User: The target is a DUF2442 domain-containing protein from Cytophagales, possibly just one domain of it: MKTTASGQVSGPITTRKKAKTQRPLVSAQPTLHGVQVDSEHVQFDLSDGRSVRFPLTWSTRLMAASPEQRQQFTFTPYNVFWDDIDEIIGVENALYGNKLYL

The starting minibinder is: MSEEELKELIASYIKKDIKGNIKSALSYLSFYLGNPRFDQLFLSNAREFIYIAELYLDLLEEAGVDISEVEKMFEELLEVMDEIEEKIEAQ

Computed backbone of the complex, before any changes:
Amino acid sequence: MKTTASGQVSGPITTRKKAKTQRPLVSAQPTLHGVQVDSEHVQFDLSDGRSVRFPLTWSTRLMAASPEQRQQFTFTPYNVFWDDIDEIIGVENALYGNKLYL
Amino acid sequence: MSEEELKELIASYIKKDIKGNIKSALSYLSFYLGNPRFDQLFLSNAREFIYIAELYLDLLEEAGVDISEVEKMFEELLEVMDEIEEKIEAQ
Repeated sequence: MKTTASGQVSGPITTRKKAKTQRPLVSAQPTLHGVQVDSEHVQFDLSDGRSVRFPLTWSTRLMAASPEQRQQFTFTPYNVFWDDIDEIIGVENALYGNKLYL
Repeated sequence: MSEEELKELIASYIKKDIKGNIKSALSYLSFYLGNPRFDQLFLSNAREFIYIAELYLDLLEEAGVDISEVEKMFEELLEVMDEIEEKIEAQ
């Protein structure tokens, strides 16, 4: 869990392409407090008190996975990772997406 | 576990998080383009994930971690973002 931003001392100049966008001033999506997976659905329990369920059929990789593989996940506040099947599903997918985007 | 093994483990988790943030940004850009009204909330959210991914990339780079894979993914994301911003400016 990453709960605190820390200040950074200015580092070396990098040559990497930099984002043009300033830090956003508005926008917060709720964060993941829990994830449950069963034979038909994935459920996200969110920081704003909602629980959102979406069907496994939204993900071809989850549908093809064994029950054991479906249970092998970790998550951050923003995304769920099924490393063994190379699947990542975010809070935004549960809130706004559908199978056309998974 | 050695200090080097611990550094590699931590770096692998941060790289995974970077990939997640890039994926979330791309998702929001897709939602923006698919929305008939080009909803600015989706664009704002994509920018937030780009910002977060960049912070972590800067951290790993300062720490001397090889970031070549995630850096390429991030540069591809920024190219998509640039194209969208160009379209916005052309209106």

Where do they meet?

Model: The binder's first helix lies against the target's strand residues Asn79, Phe81 and Ile88 and helical residues Glu92 and Tyr96. Its second and third helices meet target loops, including the basic stretch from Arg16 to Lys18. All structures and binding effects here come from prediction, not laboratory measurement.

User: What does lysine in place of the binder's Glu86 do?

Model: Predicted binding is essentially unchanged. Neither residue at this third-helix position touches the target steadily, and the starting design remains the parent, the best so far.

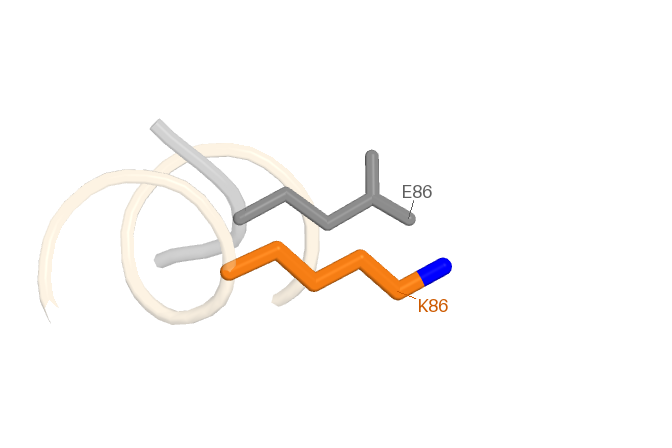
Lysine replacing Glu86, with no target residue near enough to draw; close-ups show old side chains gray, new ones orange and target residues blue. Here and below, any dashes link polar atoms that lie close in one sampled model; the discussion ignores those that don't recur across predictions.

User: And glycine in place of Ser24?

Model: That is predicted to weaken binding greatly. This first-helix serine hydrogen-bonds to the target's Asn79 and Glu92, whereas glycine has no hydroxyl and only grazes the surface. The binder's Lys16 also loses its bond to target Thr74.

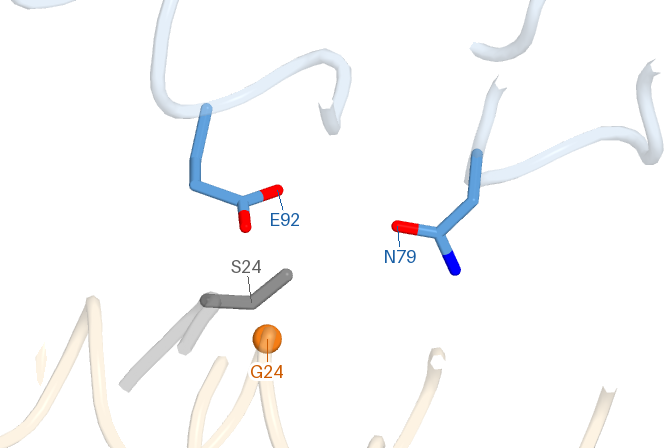
Glycine replacing Ser24, with target Asn79 and Glu92.

User: Glutamine in place of Tyr28?

Model: The change is predicted to weaken binding sharply. Tyrosine, also on the first helix, hydrogen-bonds to the target's Gln29 and rests against Glu92 and Tyr96. Glutamine yields no reliable pose, perhaps because it offers too little nonpolar surface.

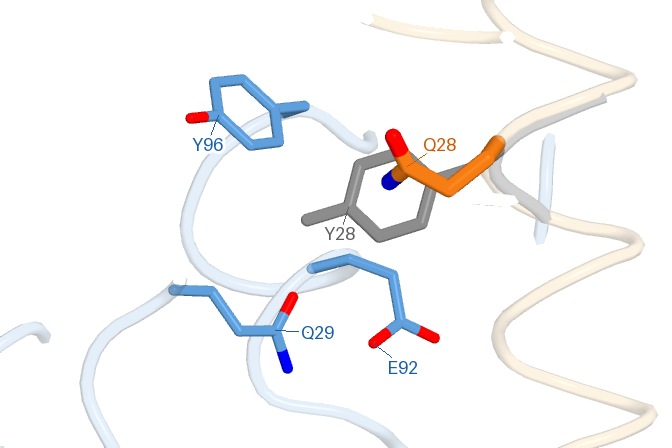
Glutamine replacing Tyr28, overlaid on the parent's pose, with target Gln29, Glu92 and Tyr96.

User: What about proline in place of Ser27, with leucine in place of Ile52?

Model: Together they are predicted to weaken binding greatly. Serine lies against target Glu92; proline also touches Asn93 and Tyr96, but the binder shifts and its Ser24 loses the bond to Glu92. Proline may distort the first helix, though the second-helix leucine, which makes no steady contact, is not tested separately.

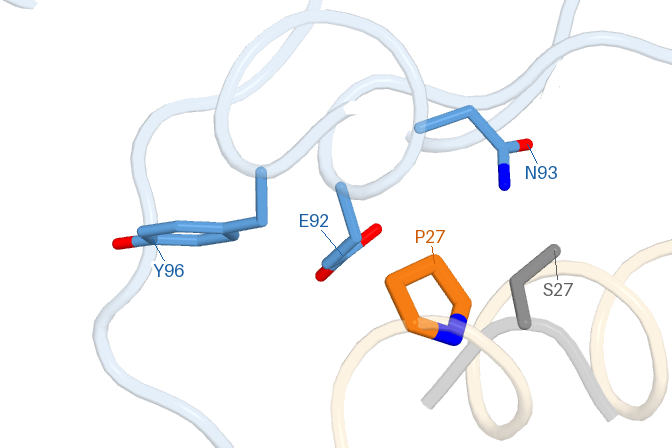
Proline replacing Ser27, with target Glu92, Asn93 and Tyr96.

User: Alanine in place of Asp17, and asparagine in place of Ser27?

Model: This pair is predicted to strengthen binding, and both changes enter the parent. Asparagine's amide adds hydrogen bonds to the target's Glu92 and Asn93, while the binder's Lys23 trades its bond to Asn93 for a salt bridge with target Glu87. Alanine gives up only a glancing contact with target Thr76. The new bonds plausibly help, but neither change is isolated.

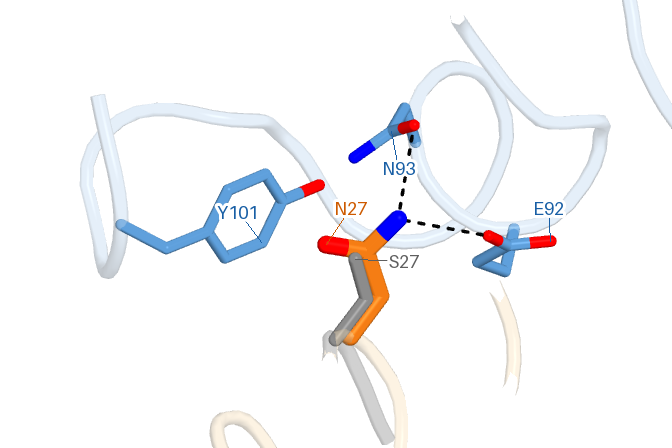
Asparagine replacing Ser27, with target Glu92, Asn93 and Tyr101.

User: Leucine in place of Tyr28?

Model: Predicted binding holds about level, so the parent stays. Leucine still leans on target Glu92 but loses Gln29 and Tyr96, suggesting that nonpolar bulk matters more here than tyrosine's hydrogen bond.

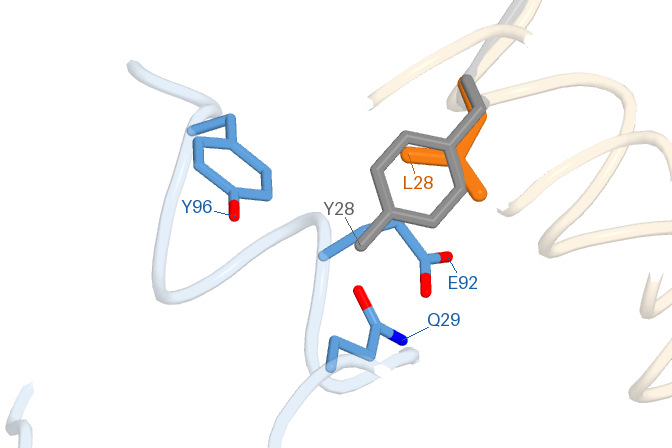
Leucine replacing Tyr28, with target Gln29, Glu92 and Tyr96.

User: Arginine in place of Tyr28, plus phenylalanine in place of Ile50?

Model: The trial is predicted to weaken binding severely. Arginine only brushes tyrosine's three partners, and phenylalanine loses isoleucine's faint contact with target Ala19. The binder shifts, breaking its Glu54 bond to the backbone of Ala19. Either change could be responsible.

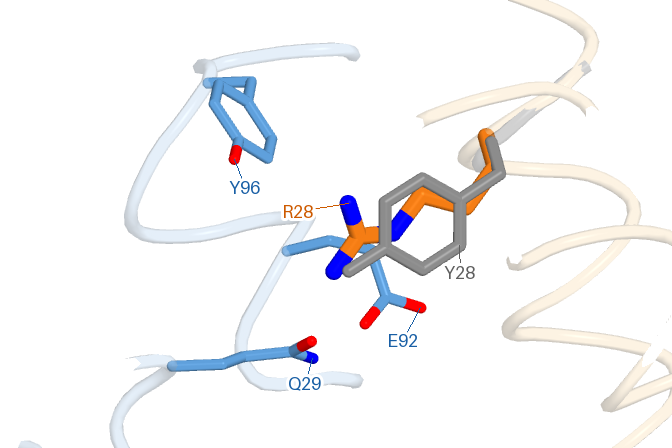
Arginine replacing Tyr28, with the parent overlaid on the new pose, beside target Gln29, Glu92 and Tyr96.

User: Aspartate in place of Tyr28?

Model: It is predicted to weaken binding greatly, leaving no dependable pose. A short, acidic side chain probably cannot supply the ring's packing and may repel the target's Glu92.

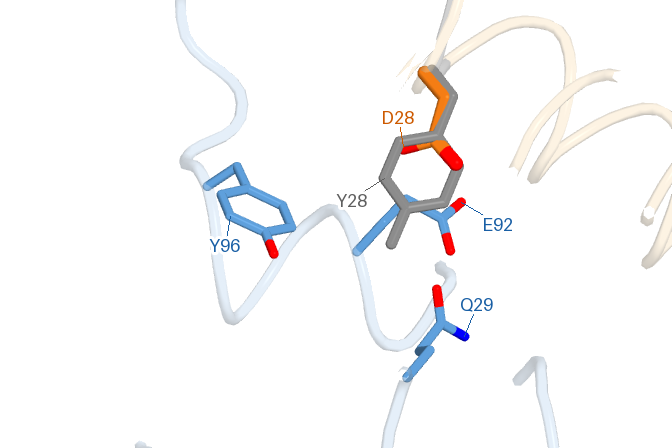
Aspartate replacing Tyr28, overlaid on the parent's pose, with target Gln29, Glu92 and Tyr96.

User: Glutamate in place of Lys16?

Model: Reversing this charge is predicted to weaken binding sharply. The first-helix lysine hydrogen-bonds to the target's Thr74, lies against Phe81 and forms a salt bridge with Asp83. Glutamate gives no trustworthy pose, plausibly because that attraction becomes repulsion.

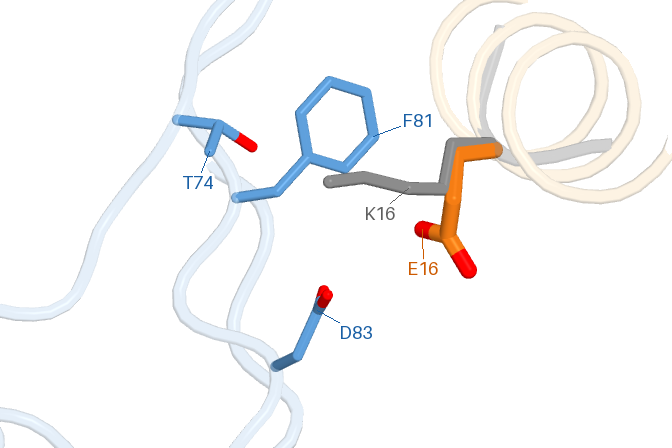
Glutamate replacing Lys16, overlaid on the parent's pose, with target Thr74, Phe81 and Asp83.

User: Alanine in place of Ser24, with glutamate in place of Ser68?

Model: These are predicted to weaken binding greatly, and the pose becomes uncertain. Ser68, on the third helix, has no steady target contact. Alanine, like glycine, lacks the hydroxyl that bonds to target Asn79 and Glu92, making it the likelier cause.

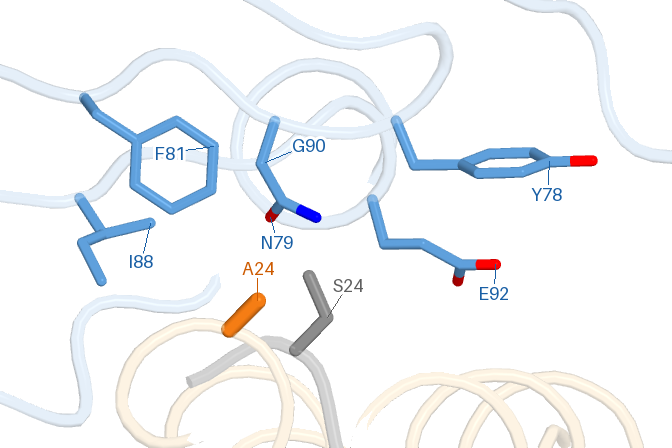
Alanine replacing Ser24, with target residues including Asn79 and Glu92.

User: Tyrosine in place of Phe31, and glutamine in place of Glu71?

Model: Predicted binding barely moves, and neither is kept. Tyrosine retains the ring's contacts with target Glu92 and Tyr96, adding hydrogen bonds to Asn93 and the Gly97 backbone. On the third helix, glutamine stays against target Arg16 and adds a bond to the backbone of target Lys17. The binder's Gly20 and Leu57 lose contacts, which may offset the gains.

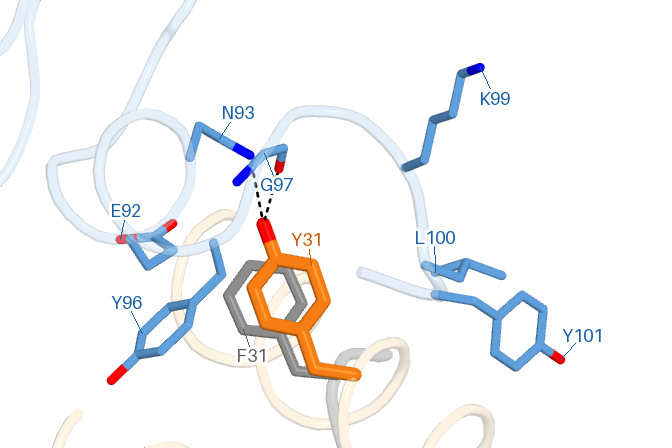
Tyrosine replacing Phe31, with target residues including Glu92, Asn93, Tyr96 and Gly97.

User: Arginine in place of Lys23, with isoleucine in place of Tyr28?

Model: The combination is predicted to weaken binding. Arginine preserves lysine's salt bridge to target Glu87 and its contacts with Ile88. Isoleucine keeps only target Glu92, but so does the tolerated leucine, so these contacts do not explain the drop.

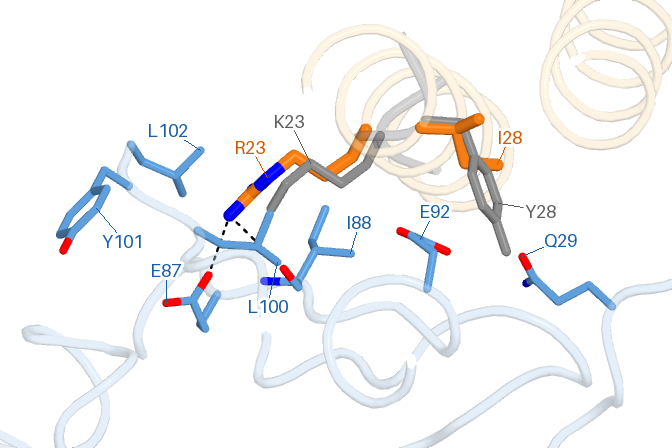
Arginine replacing Lys23 and isoleucine replacing Tyr28, with target residues including Gln29, Glu87, Ile88 and Glu92.

User: Leucine in place of Phe42, and glutamate in place of Asp82?

Model: They are predicted to weaken binding. On the second helix, leucine still meets target Tyr96, though with a smaller side chain. On the third, aspartate pairs with the target's Lys17 and Lys20, glutamate with Lys17 alone. Either difference might matter.

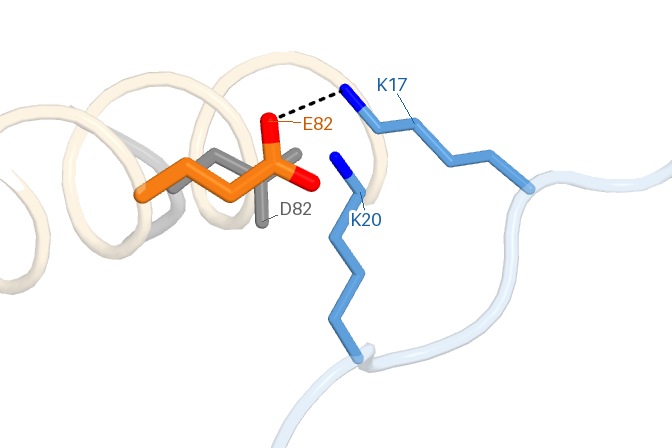
Glutamate replacing Asp82, with target Lys17 and Lys20.

User: Valine in place of Gly20, with aspartate in place of Glu48?

Model: This is predicted to weaken binding greatly, with no convincing pose. Glycine's backbone hydrogen-bonds to target Asn79, a close approach that valine may obstruct. Glu48 merely skims the target loop from Pro24 to Ser27, although its change cannot be ruled out.

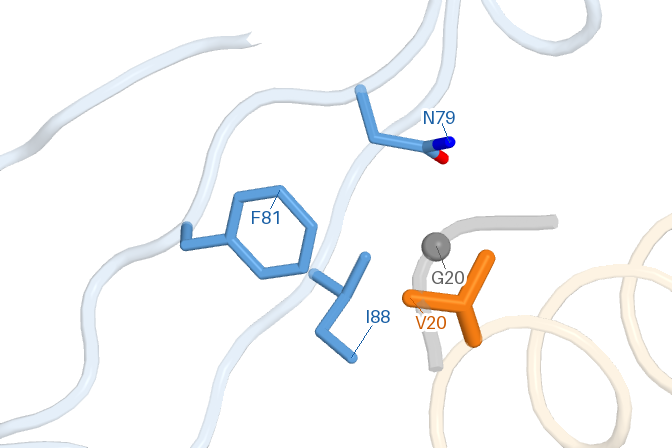
Valine replacing Gly20, with target Asn79, Phe81 and Ile88.

User: Tyrosine in place of Ser24, and alanine in place of Leu57?

Model: The two are predicted to weaken binding severely, and no reliable pose emerges. Tyrosine's hydroxyl probably extends too far to reproduce serine's bonds, and its ring may crowd the site. Alanine also removes a side chain that rests on target Arg16, so the cause may be shared.

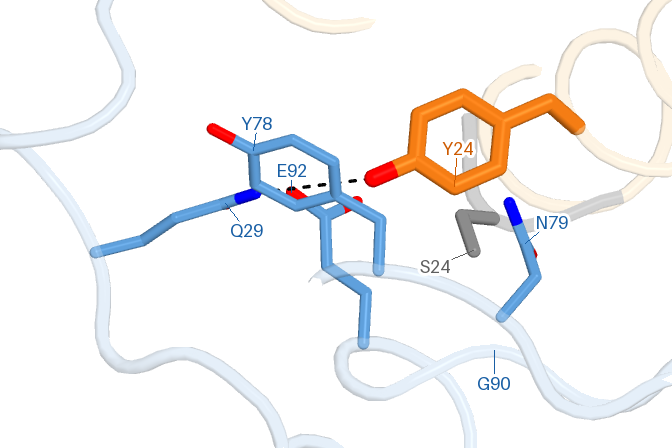
Tyrosine replacing Ser24, with target residues including Tyr78, Asn79 and Glu92.

User: Phenylalanine in place of Glu48?

Model: The change is predicted to strengthen binding and is kept. Where glutamate hardly touches, this second-helix ring settles against the target's Val26, Ser27 and Tyr78, probably burying nonpolar surface. The binder's Leu41 also gains contact with target Tyr96, though its Gly20 and Leu57 lose their contacts with Asn79 and Arg16.

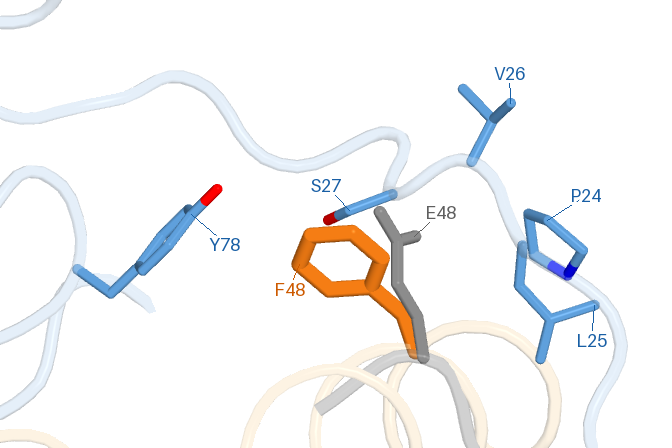
Phenylalanine replacing Glu48, with target Pro24 through Ser27 and Tyr78.

User: Which design is best overall?

Model: The one carrying Ala17, Asn27 and Phe48, which has a confidently modelled interface and is predicted to bind far more strongly than the start: MSEEELKELIASYIKKAIKGNIKSALNYLSFYLGNPRFDQLFLSNARFFIYIAELYLDLLEEAGVDISEVEKMFEELLEVMDEIEEKIEAQ

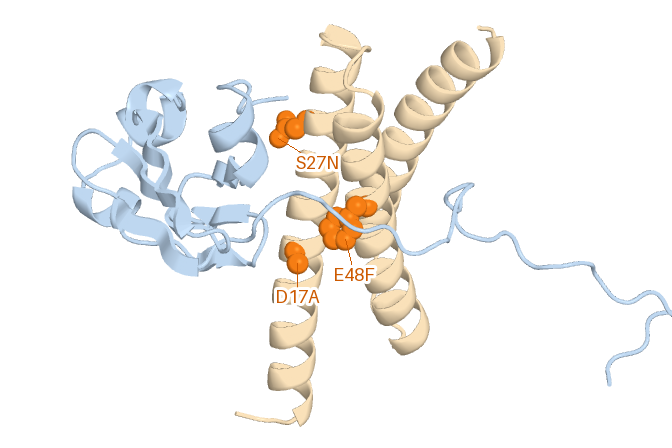
The final complex, with the target pale blue, the binder pale orange and side chains that differ from the start as orange spheres.

User: What does this target want from a binder?

Model: On the first helix, the predictions favor a positive Lys16 facing target Asp83, a small hydroxyl at 24 bridging target Asn79 and Glu92, and tyrosine or leucine at 28. Asn27 and Gly20 also appear suitable, though each is tested only in paired changes.

On the second helix, they favor an aromatic ring at 48 against target Val26 and Tyr78. The best design also keeps Phe31 and Phe42 against target Tyr96, and the acidic Asp58, Glu61 and Asp82 against the target's basic loop.

They argue against an acid at 16, losing the serine at 24, and glutamine or aspartate at 28. More tentatively, they disfavor arginine at 28, proline at 27 and bulk at 20.